# Mutating a minibinder against a RusA family endonuclease

The target is a RusA family crossover junction endodeoxyribonuclease from Acidaminococcus.

Target sequence: MSISVSREAGKWKVEIIVMGEPVAQGRPRFSHVCGHVTARDPEKSKNYKALVRSEAQRIYEMDKAFAPIEGPCYMMLTVGRSVPKSWSKKKQAMAIKGEIRPTSKPDLDNYIKGILDAINTVIVKDDSRVIGINAIKIYQTNPGVDIIITEN

Starting binder: MKKENEKEYKKLRKFIIKNAKERGFDKKEIKKVIKVFDEFYEWKIEKGIKFAATNLLSFDDFEWLKKKFPKPLAIQLIIFLTLYRREEIKKSQ

All structures and binding outcomes here are computed predictions, with no experimental measurement behind them.

## 1. P72L

P72, in binder helix 4, only grazes target R101. Leucine is predicted to be advantageous over the starting design, our first reference, and this mutant takes its place. L72 lies against target E99, and binder R85 picks up a salt bridge to target D146. Leucine's longer reach and better fit to a helix may both contribute.

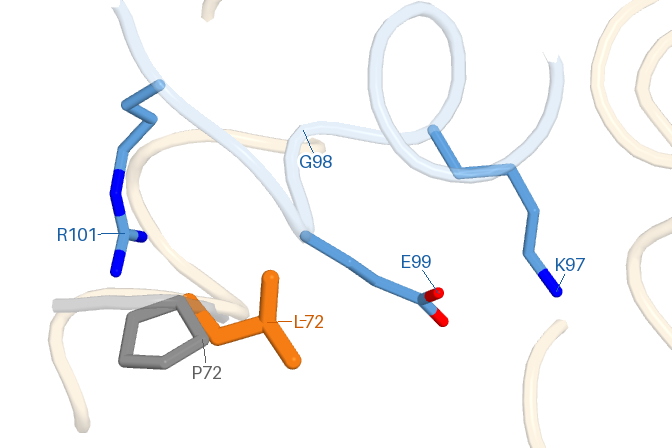
P72L near target K97, G98, E99 and R101, with the old side chain gray, the new one orange and target residues blue. The close-ups each come from a single predicted structure, whose polar contacts are dashed; some don't hold up in repeat predictions, and the text doesn't count them.

## 2. K66I

In the reference, K66 of binder helix 3 just brushes target N134. Isoleucine is predicted to be tolerated, without benefit, so the reference stands. I66 makes no lasting target contact, and binder E63 loses its hydrogen bond to N134, suggesting that these polar contacts matter little.

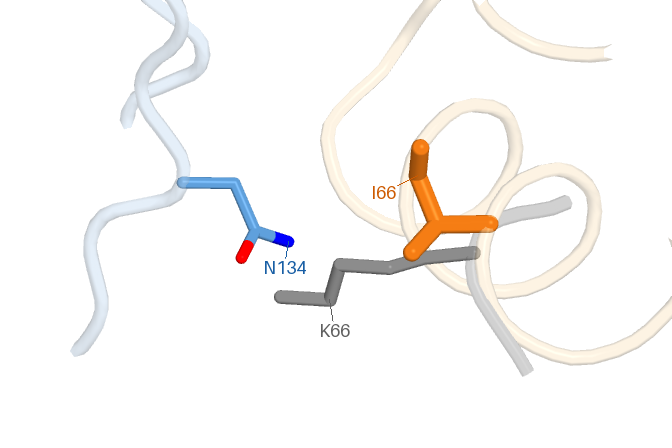
K66I beside target N134.

## 3. F59M+I79R

Binder F59, in helix 3, rests on target Y74, G132, I133 and N134, with a backbone hydrogen bond to N134. I79, in helix 4, skims target I96, K97, G98 and I138. The pair gives a predicted loss and is dropped.

M59 keeps the ring's neighbors and adds target M76, but lacks the hydrogen bond. R79 bonds to the backbone of target I96 and Y139. Losing the ring, or placing a charge against target I96 and I138, could outweigh those additions.

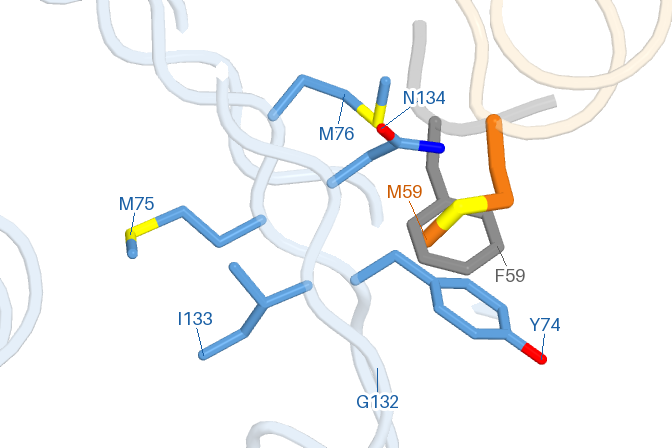
F59M among target Y74, M76 and G132 to N134.

## 4. N55W+T82Y

Binder loop residue N55 hydrogen-bonds to target K13, while T82 in helix 4 lightly contacts target T78, Q140 and D146. Together the mutations are predicted to be severely damaging.

Both rings find partners: W55 lies on target V5, K13 and V14, and Y82 presses on target T78, Q140 and D146. However, binder R86 loses its hydrogen bond to Q140 and salt bridge to D146. Tyrosine may be crowding out the arginine, though tryptophan could share the blame.

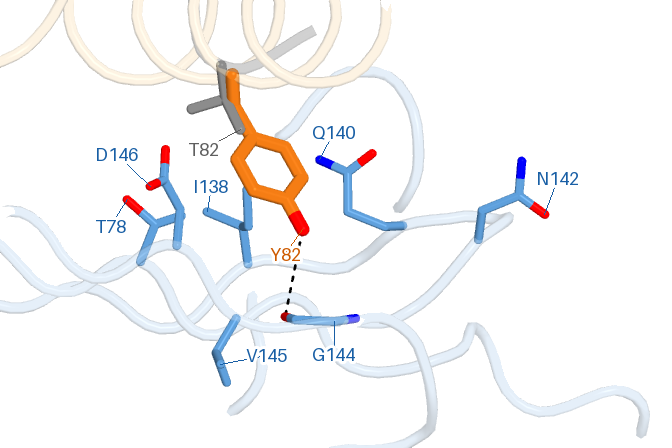
T82Y with target T78, Q140, G144 and D146.

## 5. F25E+E29P+R85M

Binder F25 leans on target K97, which also forms a salt bridge with binder E29. R85, in helix 4, pairs with target E15 and D146 and touches I148. The predicted loss is large.

The mutant cannot be placed reliably on the target, so its contacts are unknown. Removing a ring and the salt bridges while putting proline into helix 2 plausibly harms both interface and fold.

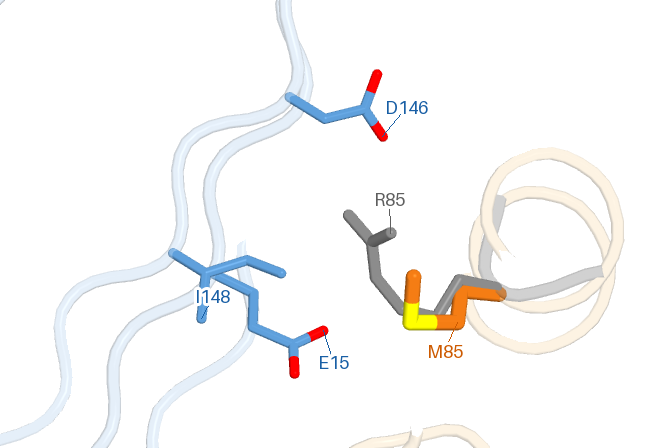
R85M, overlaid on the reference pose, near target E15, D146 and I148.

## 6. Q76H

Q76, in binder helix 4, hydrogen-bonds to the backbone of target K97. Histidine is predicted to be strongly damaging. Yet H76 keeps that bond, and binder K66 gains one to target N134. The contacts do not explain this result.

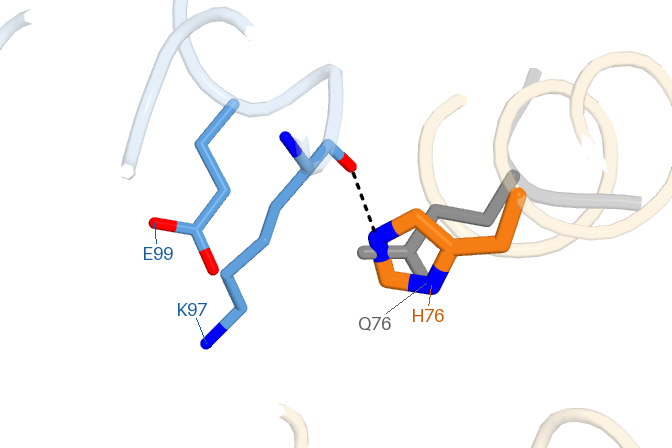
Q76H beside target K97 and E99.

## 7. F59N

This mutation alone replaces the binder ring lying across target Y74 and G132 to N134. The result is a predicted loss. N59 still touches Y74 and hydrogen-bonds to N134, but leaves G132 and I133. A small polar side chain probably covers this strand surface less well than phenylalanine.

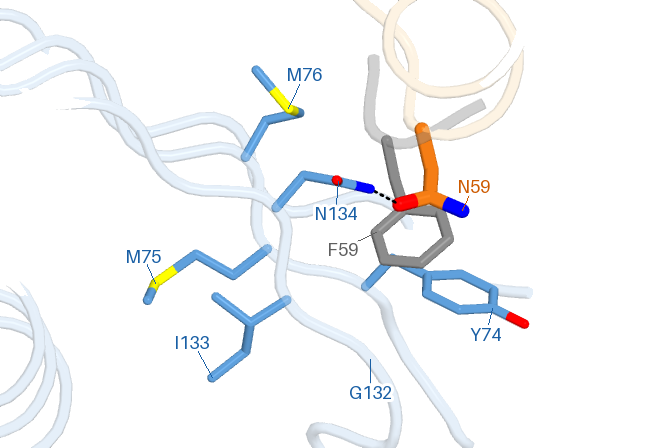
F59N among target Y74, M76 and G132 to N134.

## 8. K66T+I89L

Binder K66 has marginal contact with target N134, and I89, late in helix 4, sits against target S4 and E15. A predicted gain makes this mutant the reference.

T66 has no persistent partner, while L89 shifts onto target I17. That hydrophobic pairing is an attractive explanation, especially as K66I made little difference, but neither of the present mutations is tested alone.

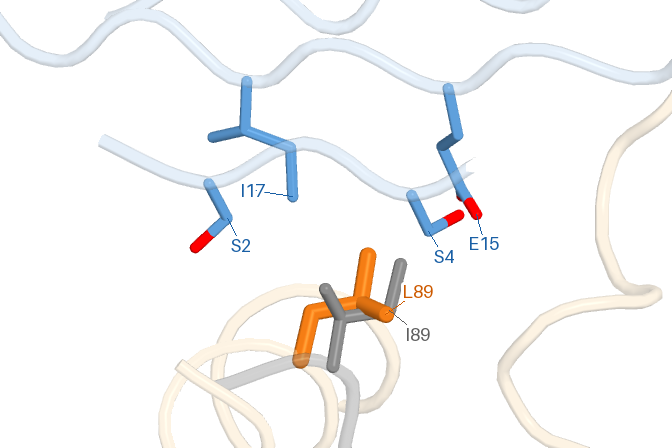
I89L with target S2, S4, E15 and I17.

## 9. L56V+F59G+L72F

Binder L56 grazes target K13 and I148, F59 covers the patch around target Y74, and L72 meets target E99. Changing all three is predicted to be highly damaging, and no dependable bound arrangement emerges. Glycine is a reasonable suspect, since it removes the ring and tends to loosen helices, but its share cannot be separated.

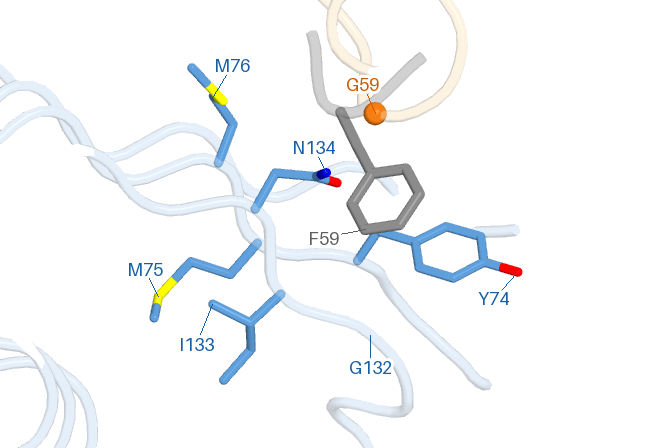
F59G with target Y74, M76 and G132 to N134.

## 10. S58V+F62W

Binder loop residue S58 barely reaches target M76 and I148, whereas F62 in helix 3 nestles against target M76, N134 and I136. This combination is predicted to be damaging.

V58 remains peripheral, and W62 keeps the old neighbors while adding target A135. Farther away, binder R85 loses its salt bridge to target D146. The bulkier ring may disturb the binder's seating, or valine may strain the loop.

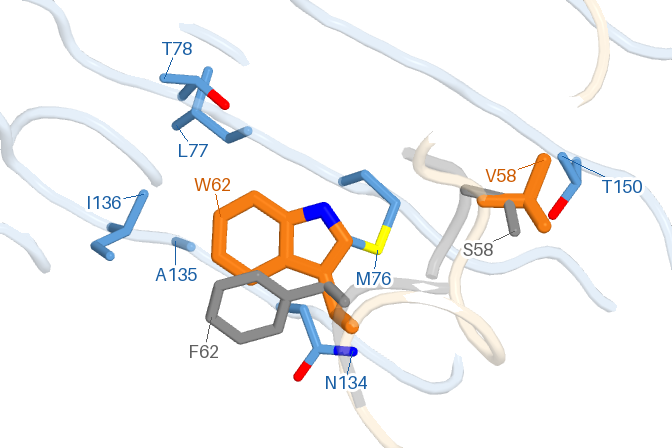
S58V+F62W near target M76, N134, A135, I136 and T150.

## 11. R23K

R23, in binder helix 1, lies along target I96 and hydrogen-bonds to its backbone. Lysine is predicted to be tolerated, leaving the reference unchanged. K23 retains the packing without the bond, which therefore seems dispensable.

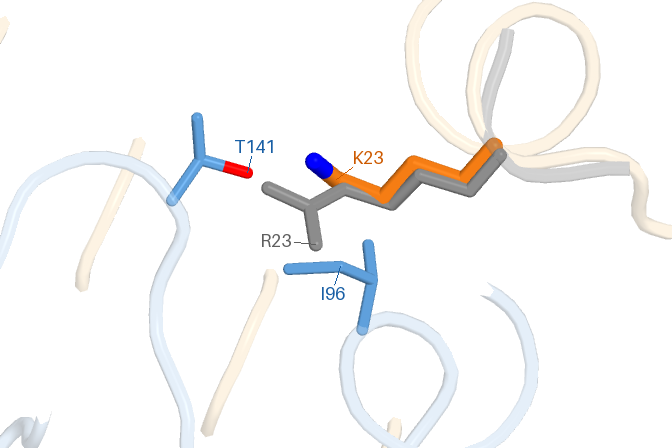
R23K near target I96 and T141.

## 12. F69Y

F69 sits in a binder loop with no sustained target contact. Tyrosine brings neither a predicted gain nor a loss and is not kept. It also stays clear of the target, so its hydroxyl presumably has nothing there to engage.

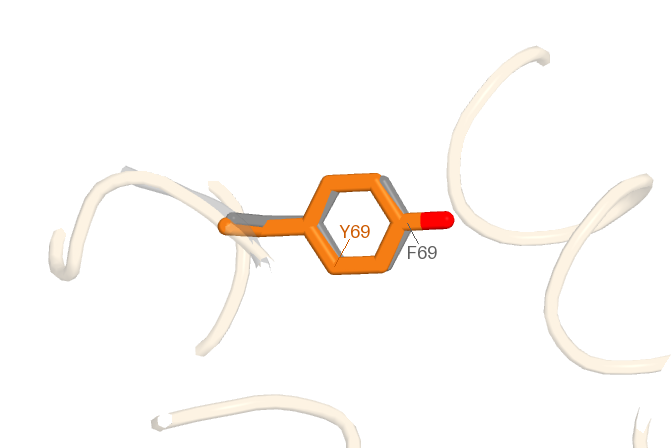
F69Y, with no target residue near enough to draw.

## 13. R23K+A52K+D61N

Binder R23 contacts target I96, while A52 in a loop and D61 in helix 3 have no regular target partners. The combination is predicted to be advantageous and becomes the reference.

K23 still rests on I96, and neither K52 nor N61 engages the target. Binder L57, however, gains a backbone hydrogen bond to target K13 and settles on target M76 and I148, while binder R85 lets go of D146 and I148. Since R23K alone was neutral, the charge changes at 52 and 61 may help indirectly, by repositioning the loop between them.

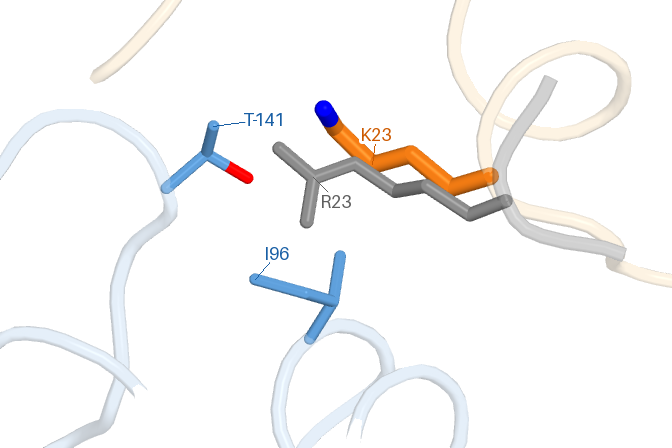
R23K beside target I96 and T141.

## 14. F25Y

The ring of binder loop residue F25 lies against target K97. Tyrosine is predicted to be tolerated, and the reference stays. Y25 makes the same contact, suggesting that either ring suits the lysine's aliphatic stem.

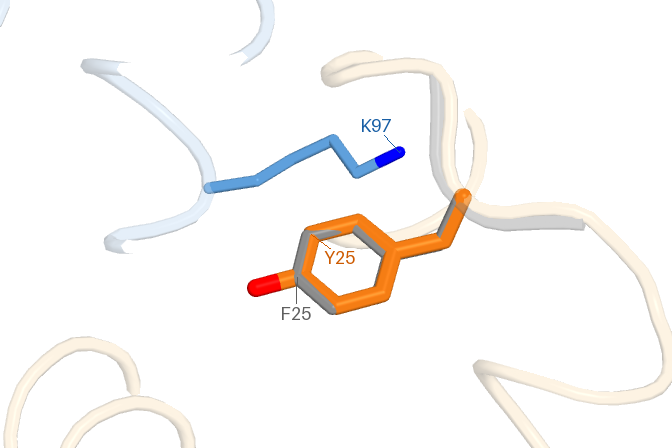
F25Y against target K97.

## 15. E63L+L72Q+I78N

Binder E63 brushes target N134, L72 rests on target E99, and I78 in helix 4 skims target M76, T78 and I136. A large predicted loss follows.

Neither L63 nor Q72 holds a target contact, and N78 only grazes M76. Binder L57 comes off M76, F62 comes off I136, and F59 loses its backbone bond to N134. Making helix 4 more polar may undermine the neighboring packing, though no single mutation can be blamed.

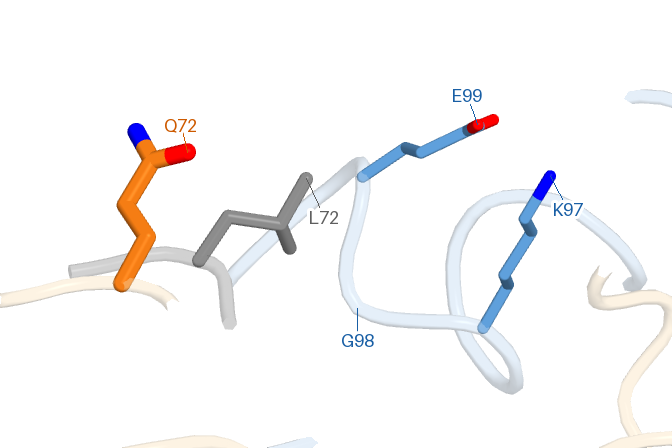
L72Q near target K97, G98 and E99.

## What this target wants

The best design is mutant 13, which carries R23K+A52K+D61N+K66T+P72L+I89L and shows a large predicted gain over the start, with a confidently modelled interface.

Final binder: MKKENEKEYKKLRKFIIKNAKEKGFDKKEIKKVIKVFDEFYEWKIEKGIKFKATNLLSFDNFEWLTKKFPKLLAIQLIIFLTLYRREELKKSQ

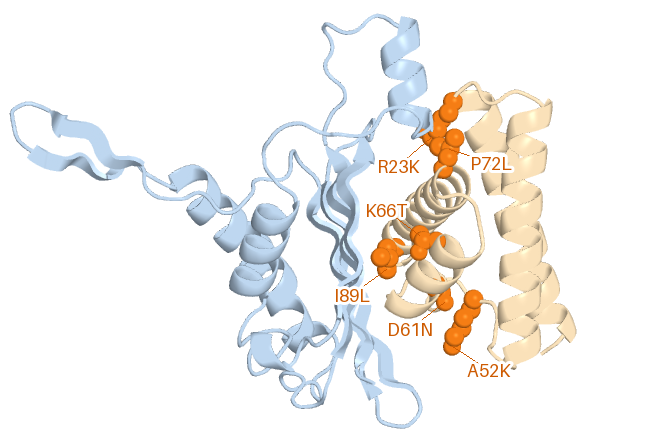
The final complex, with the target pale blue, the binder pale orange and side chains that differ from the start as orange spheres.

The predictions favor hydrophobic cover for the target's strands: binder F59 and F62 over target Y74 to M76 and G132 to I136, with binder L57 on target M76 and I148. Along helix 4 they favor leucine at 72 against target E99 and glutamine at 76 by the K97 backbone. The best design also sets L89 on target I17, and pairs R85 and R86 with target E15 and D146, respectively.

There is latitude at binder position 23 for arginine or lysine, at 25 and 69 for phenylalanine or tyrosine, and at 66 for an uncharged residue. The predictions argue against asparagine at 59 and histidine at 76. More tentatively, because the evidence comes from combined mutations, they disfavor other replacements of F59, larger rings at 55, 62 and 82, polar or charged residues at 72, 78 and 79, and removing the charges at 29 and 85.